Client: What is the target, and where does the binder sit?

Consultant: It is a dTTP/UTP pyrophosphatase from a Tissierellia bacterium, possibly just one domain of it. The site combines an exposed strand with neighbouring helices and loops. Every structure and every verdict on binding here comes from computation, with nothing measured.

Client: The target sequence is: MNIVLASKSERRKEILEKYFHNIIIVDSHSNEFYNLDFDLYTNIMSISREKINEIKFKYKNSIVLGADTVVVLENEILGKASDINEARSFLKKLSNKEHKVITAFSICCIDRGIEVCDYVESKVQFRRLEDNLIEEYLNTNEWTDKAGAYGIQGKASIFVESITGDYLSIVGLPISKILTYLIDYFDFNIMRLDNEL

The starting design, an 83-residue minibinder, is: MSKEYIGVADIEVEVNGKIVLYELHQFKKGDHVSYILKNTYSDVEDSDLTEDFIDDFNKKLYKKLMIKIKEAIEAFEEAEANQ

Computed backbone of the complex, before any changes:
Amino acid sequence: MNIVLASKSERRKEILEKYFHNIIIVDSHSNEFYNLDFDLYTNIMSISREKINEIKFKYKNSIVLGADTVVVLENEILGKASDINEARSFLKKLSNKEHKVITAFSICCIDRGIEVCDYVESKVQFRRLEDNLIEEYLNTNEWTDKAGAYGIQGKASIFVESITGDYLSIVGLPISKILTYLIDYFDFNIMRLDNEL
Amino acid sequence: MSKEYIGVADIEVEVNGKIVLYELHQFKKGDHVSYILKNTYSDVEDSDLTEDFIDDFNKKLYKKLMIKIKEAIEAFEEAEANQ
């Protein structure tokens, strides 16, 4: 049984590689589209399903994994910033506040006829961010592909005062919960593996 | 606290003349809802899996399945409220 990651995210690849040696990486061409008639969690979980829908039929005998991460501040979704001015605005909004980071994921194997969908929600408290620190961070370009215009794993770690929840989920992949689903529904127990995967 | 199994709902989706059936198994921990979809039937054959078919099928399936999943979850919530 092979693992297929439907994501070009280096963060997600790195997390997954700590447990699996032969991961197939496939780019996902899904549209990240929110349906305003649905609540936030329904939308995020559905987007994670969309990311694997292109791929799962091409890899029917594989475990196909997709994920979507959003940053939510006081009911406002802070997606990937379209430019540096929006990124600056996001960081100023997040300064000295607590926000949620929600990563939804989907796991599917067509030949097994099983698709899992779930999410992990974590909270992140930012310290107060001075304008010059924000500008220095923006110049690193770490923000360009990340929800909320920051990546917790990198230089933005200096922004973080505290975390409640799952750090690796905030990074982009709730691997702990994913591994439990692999045991329960995919007959895939890492405790019994000899690293042949 | 462990997740609790809430129940199962049957879902039928028709896309491009193909019928796909699922069982939606819902779990809950407090207000946190998660689910498993078990595919029980599919008209989609290997010969149907051209790149164009997959792209169009996935877009339509996503939209229809989202609606059906939300309706199933709301039905479970309504049933709980009436007990």
């Amino acid at each position: 049984m092979n693992i297929v990651l439907a994501s070009k995210s280096e963060r997600r690849k790195e997390i997954l590689e700590k447990y699996f040696h032969n991961i197939i990486i496939v780019d996902s061409h899904s549209n990240e589209f929110y349906n305003l008639d649905f609540d936030l969690y329904t939308n995020i979980m559905s987007i994670s399903r969309e990311k694997i829908n292109e791929i799962k039929f091409k890899y029917k005998n594989s475990i196909v994994l997709g994920a979507d991460t959003v940053v939510v501040l006081e009911n406002e979704i802070l997606g990937k910033a379209s430019d540096i001015n929006e990124a600056r605005s996001f960081l100023k909004k997040l300064s000295n506040k607590e926000h949620k980071v929600i990563t939804a994921f989907s796991i599917c194997c067509i030949d097994r006829g099983i698709e899992v969908c779930d999410y992990v929600e974590s909270k992140v408290q930012f310290r107060r961010l001075e304008d010059n620190l924000i500008e220095e961070y923006l110049n690193t370009n770490e923000w360009t592909d990340k929800a909320g215009a920051y990546g917790i794993q990198g230089k933005a770690s200096i922004f973080v005062e505290s975390i409640t929840g799952d750090y690796l989920s905030i990074v982009g992949l709730p691997i702990s919960k994913i591994l439990t689903y692999l045991i329960d529904y995919f007959d895939f127990n890492i405790m019994r593996l000899d690293n042949e995967l | 606290m462990s997740k609790e199994y809430i129940g199962v709902a049957d879902i039928e989706v028709e896309v491009n003349g193909k019928i796909v059936l699922y069982e939606l198994h819902q779990f809950k921990k407090g207000d946190h809802v998660s689910y498993i979809l078990k595919n029980t039937y599919s008209d989609v054959e290997d010969s149907d899996l051209t790149e164009d078919f997959i792209d169009d099928f996935n877009k339509k399936l996503y939209k229809k399945l989202m609606i059906k999943i939300k309706e199933a979850i709301e039905a479970f919530e309504e049933a709980e409220a009436n007990q």

How do they meet?

Consultant: In the model, the binder's third strand pairs with the target strand running from Gly113 to Tyr119. The binder's helix lies across target residues including Phe38, Ser46 and Asn53, and its Asp46 forms a salt bridge with target Lys60.

Client: What does p.Ile67Glu do to the binder?

Consultant: It is predicted to bind far more weakly. Ile67, on the binder's helix, only grazes target Phe38, yet with glutamate there is no reliable placement of the binder. So slight a contact hardly explains this, though a negative charge may be unwelcome near target Asp37 and Asp39. The starting design remains the running best.

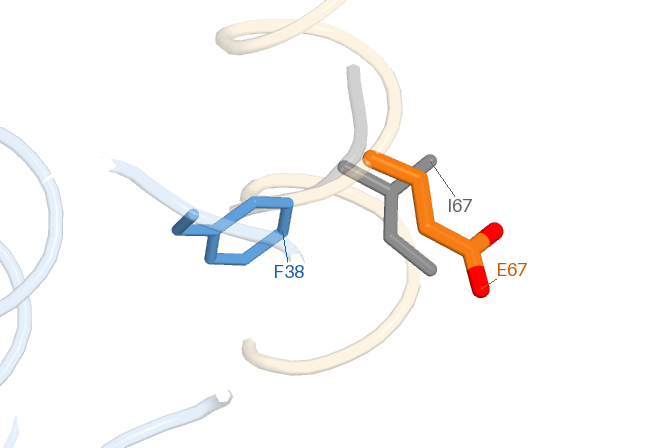
The p.Ile67Glu edit beside target Phe38, with the old side chain gray, the new one orange and target residues blue. In every panel, a dashed line is a polar contact in that particular model; the description keeps to bonds found in a majority of the models.

Client: And p.Ile54Arg, on the same helix?

Consultant: That design is inferior by the score and is dropped. Binder Ile54 brushes target Glu54 and Phe57, while the arginine version has no trustworthy docking. Arginine might seem a good partner for the glutamate, but perhaps a compact, nonpolar side chain fits better beside the aromatic ring.

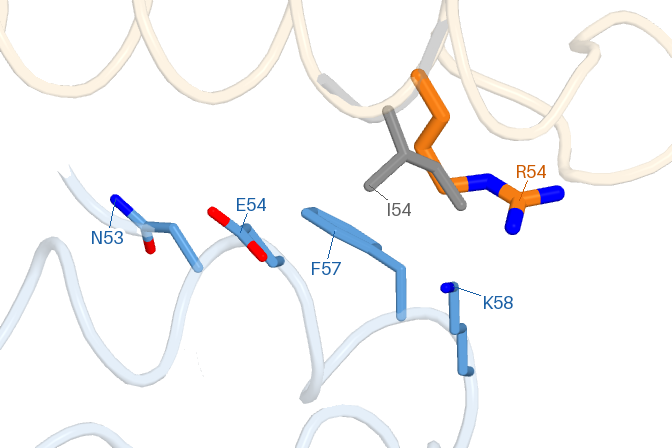
The p.Ile54Arg variant laid onto the earlier pose, with target Asn53, Glu54, Phe57 and Lys58.

Client: How does p.Asn39Leu fare?

Consultant: It is predicted to bind worse, so asparagine stays. Binder Asn39, on the third strand, rests against target Gly113 and shares a backbone hydrogen bond with it. With leucine, the binding geometry becomes uncertain. Leucine has the same backbone groups, so I infer that the side chain's polarity or shape helps at this end of the pairing.

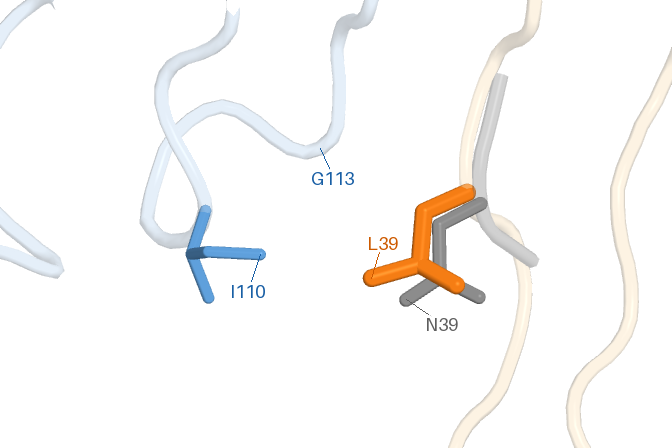
The p.Asn39Leu edit with target Ile110 and Gly113.

Client: What about p.Phe27Val?

Consultant: The design is far inferior by the score, and is set aside. Phe27, on the binder's second strand, has only marginal contact with target Tyr185, but the valine version finds no convincing position on the target. The contact alone does not account for that; the large ring may support the binder's own sheet.

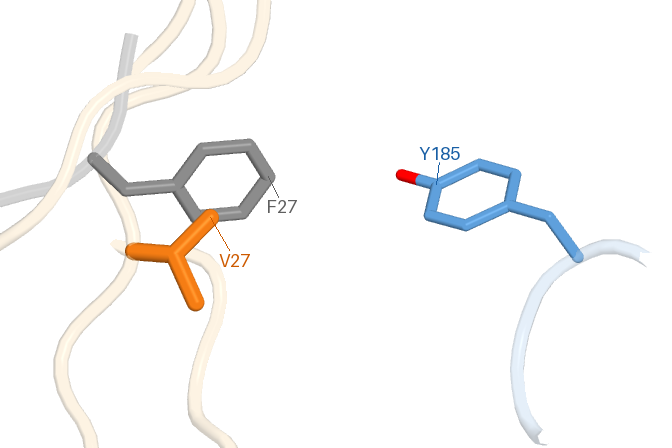
The p.Phe27Val edit with target Tyr185.

Client: What happens with p.His32Gln?

Consultant: Predicted binding is much weaker, and the running best is unchanged. His32, on the binder's third strand, hydrogen-bonds to target Asp118 and the backbone of Tyr119, and also leans against Tyr119. With glutamine, no dependable complex emerges. An amide can make hydrogen bonds too, so the missing ingredient may be histidine's flat ring.

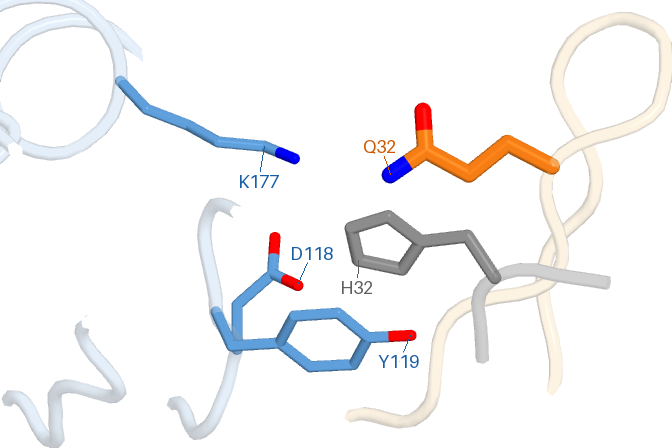
The p.His32Gln variant laid onto the earlier pose, with target Asp118, Tyr119 and Lys177.

Client: How does p.Lys70Ala compare?

Consultant: It is predicted to bind more tightly, and becomes the running best. Lys70, on the binder's helix, hydrogen-bonds to the backbone of target Asp37 and lies against Phe38. Alanine gives up the bond but keeps the Phe38 contact. Elsewhere, the backbone of binder Asn58 gains a hydrogen bond to target Asn53, and binder Tyr62 meets target Arg49. A short side chain may let the helix settle more comfortably.

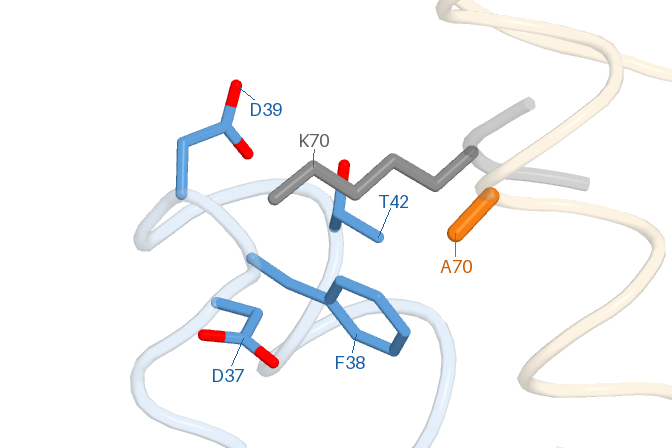
The p.Lys70Ala edit with target Asp37, Phe38, Asp39 and Thr42.

Client: With Ala70 in place, what does p.His32Asn give?

Consultant: A design predicted to bind far worse, so histidine is retained. In place of binder His32's contacts with target Asp118 and Tyr119, there is again no credible binding arrangement. Both a longer and a shorter amide fall short, which suggests that polarity alone cannot replace the ring.

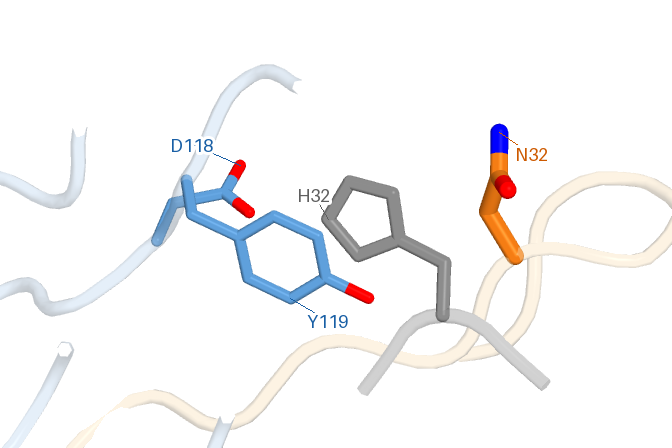
The p.His32Asn variant laid onto the earlier pose, with target Asp118 and Tyr119.

Client: And p.Tyr35Phe?

Consultant: It is far superior by the score and joins Ala70 in the running best. Tyr35, on the binder's third strand, lies against target Met45, Arg49 and Cys117, with a backbone hydrogen bond to Cys117. Phenylalanine keeps all of that except the Met45 contact.

Other parts shift as well. Binder Lys38, Leu49 and Ile54 come to rest against target Ile114, Phe57 and Glu54, respectively, and binder Asp55 no longer sits near the like charge of target Glu54. Binder Asn58 loses its recently gained bond and a contact with target Phe57. Tyrosine's hydroxyl has no evident hydrogen-bond partner on the target, so removing it plausibly avoids burying an unsatisfied polar group and lets the surfaces fit better.

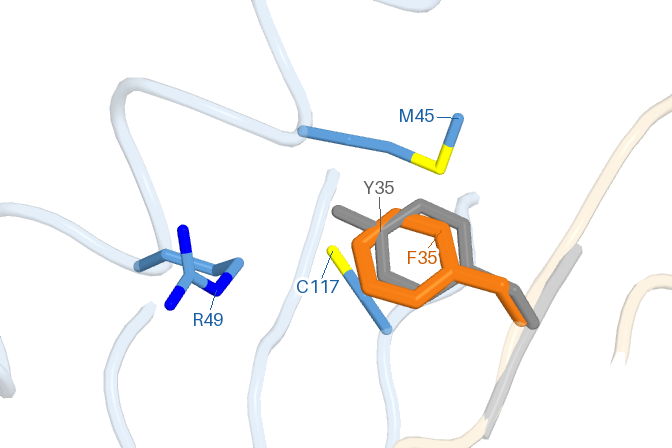
The p.Tyr35Phe edit with target Met45, Arg49 and Cys117.

Client: What does p.Tyr62Gln change?

Consultant: Predicted binding is about the same, and the edit is not adopted. In the running best, Tyr62 on the binder's helix only skims target Asn35 and Ser46. Glutamine makes hydrogen bonds to target Ser46 and Arg49. Such bonds may bring little net benefit because the same groups can otherwise bond to water.

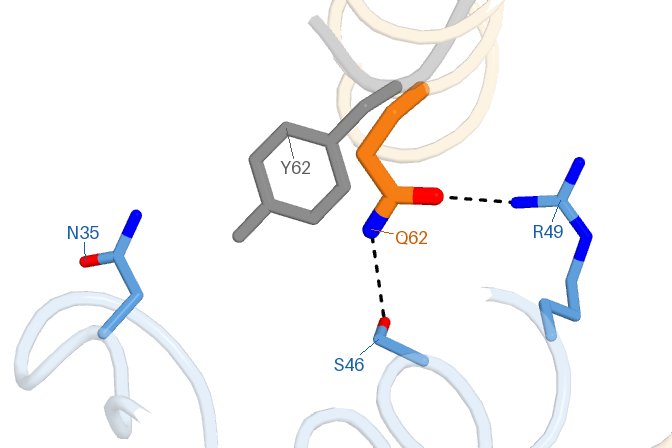
The p.Tyr62Gln edit with target Asn35, Ser46 and Arg49.

Client: How about p.Met66Phe?

Consultant: It is predicted to bind more weakly, so methionine stays. Met66, on the binder's helix, nestles against target Phe38 and Thr42. Phenylalanine touches both and reaches target Ser46 too. Despite the added contact, a rigid ring may fit this spot less well than a flexible chain.

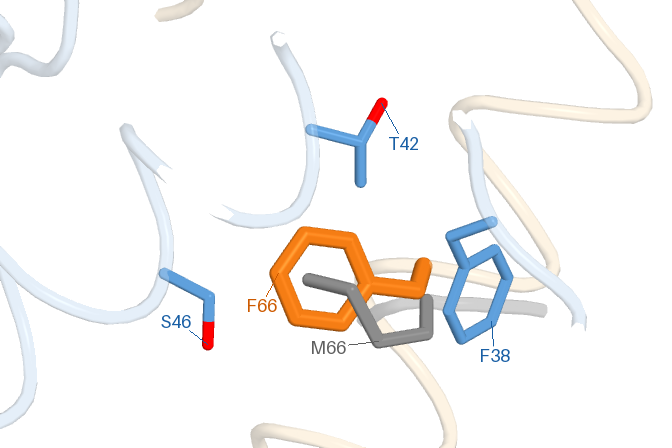
The p.Met66Phe edit with target Phe38, Thr42 and Ser46.

Client: What comes of p.Ile67Arg?

Consultant: It is roughly level by the score, leaving the running best as it is. Neither isoleucine nor arginine at this helix position keeps a lasting contact with the target. Charge as such seems tolerable, so the earlier result may reflect glutamate's negative sign. That is tentative, since the two edits are made in different backgrounds.

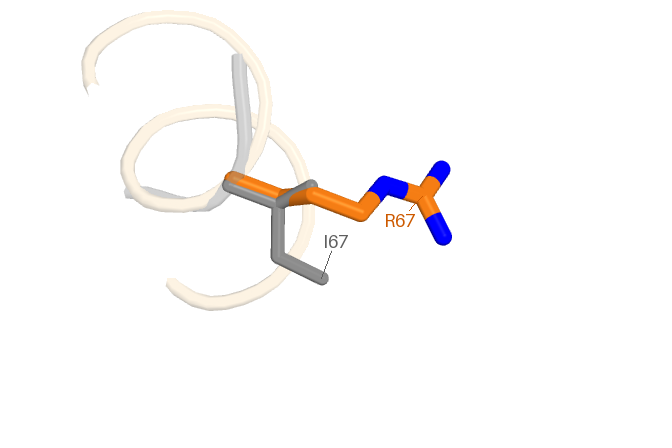
The p.Ile67Arg edit, with no target residue near enough to be drawn.

Client: And p.Val33Pro?

Consultant: Predicted binding is essentially unchanged, and valine is kept. Val33, on the binder's third strand, lightly touches target Met45, Asp118 and Tyr119; proline grazes only Met45. Binder His32 loses its hydrogen bonds, while binder Lys29 gains a salt bridge to target Asp118 and hydrogen bonds with Tyr119. One set of polar contacts appears to compensate for the other.

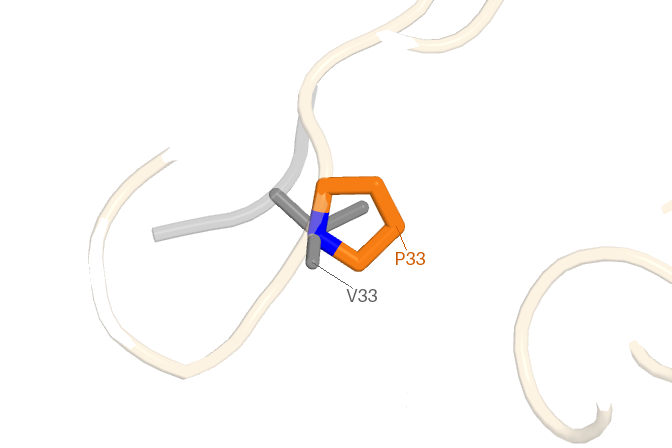
The p.Val33Pro edit, with no target residue within drawing range.

Client: Does p.Ile36Val make a difference?

Consultant: It is predicted to bind about as well, so the running best stands. Ile36, on the binder's third strand, sits against target Val116 and Tyr185, and valine does likewise. Both are branched, nonpolar residues suited to strands, and the extra carbon seems dispensable.

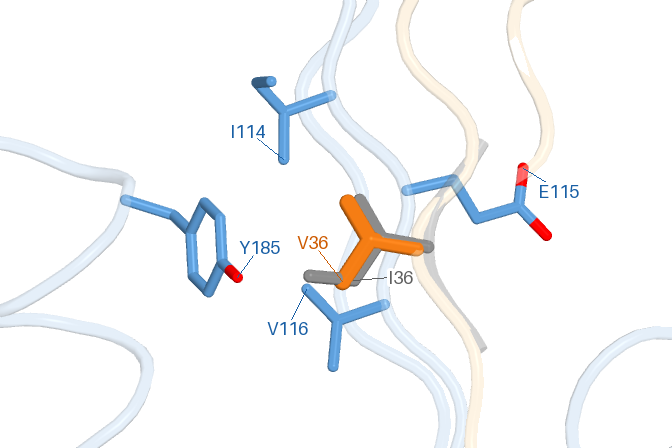
The p.Ile36Val edit with target Ile114, Glu115, Val116 and Tyr185.

Client: What is the result for p.Leu65Arg?

Consultant: The design is predicted to bind worse and is not taken further. Leu65, on the binder's helix, lies along target Arg49. Arginine preserves that contact but puts two positive charges close together, and their repulsion is the likely cost.

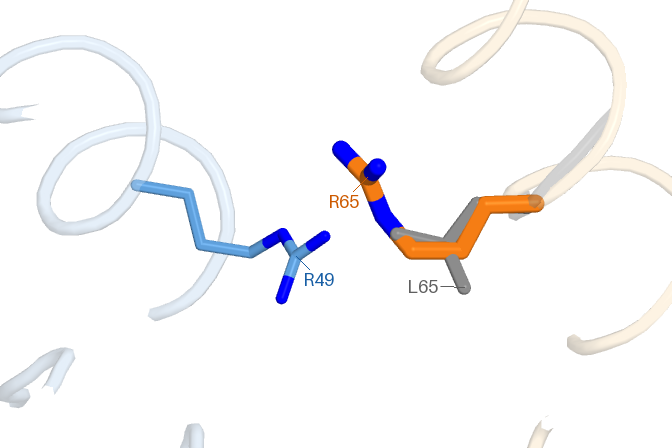
The p.Leu65Arg edit with target Arg49.

Client: And p.Tyr62Lys?

Consultant: By the score it is much the same, so tyrosine remains. Lysine trades binder Tyr62's faint contacts with target Asn35 and Ser46 for a salt bridge to target Glu50. Binder Met66 also gains contact with target Ser46, and binder Ala70 with target Phe38. As with glutamine, a new polar interaction here may only repay the cost of displacing water.

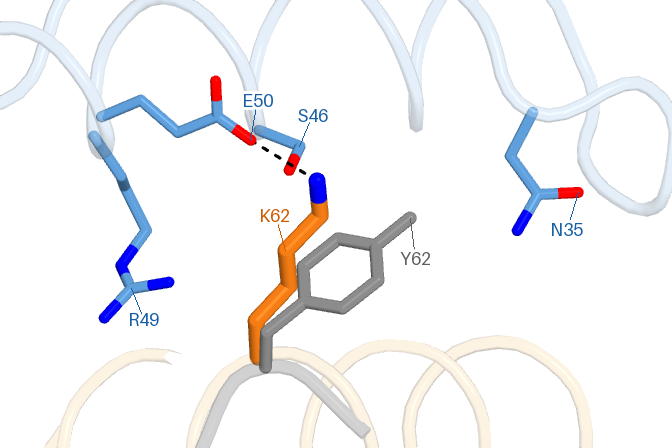
The p.Tyr62Lys edit with target Asn35, Ser46, Arg49 and Glu50.

Client: Which design is best overall?

Consultant: The one carrying p.Tyr35Phe/p.Lys70Ala. It is predicted to bind far more tightly than the start, and its interface is modelled with confidence.

Its sequence is: MSKEYIGVADIEVEVNGKIVLYELHQFKKGDHVSFILKNTYSDVEDSDLTEDFIDDFNKKLYKKLMIKIAEAIEAFEEAEANQ

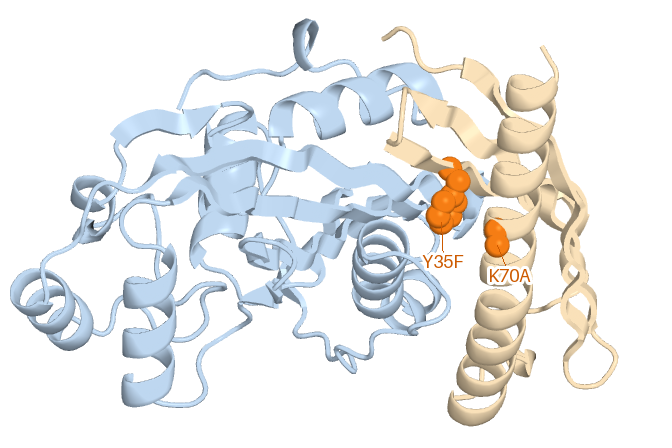
The whole final complex, with the target pale blue, the binder pale orange and the side chains changed from the start as orange spheres.

Client: So what does this target want from a binder?

Consultant: The predictions favor a paired strand flanked by a close-fitting helix. In the strand, binder residues 35, 37 and 39 make backbone hydrogen bonds to target Cys117, Glu115 and Gly113. The preferred binder side chains are histidine at 32 against target Asp118 and Tyr119, phenylalanine at 35 against target Arg49 and Cys117, isoleucine or valine at 36 against target Val116 and Tyr185, and asparagine at 39.

On the binder's helix, they favor isoleucine at 54 beside target Phe57, leucine at 65 along target Arg49, flexible methionine at 66 against target Phe38 and Thr42, and small alanine at 70. Binder position 62 accepts varied chemistry, with no clear gain from extra polar bonds.

The binder changes they disfavor are amides at 32, leucine at 39, valine in place of Phe27, arginine at 54 or 65, phenylalanine at 66 and, at least in the starting design, glutamate at 67.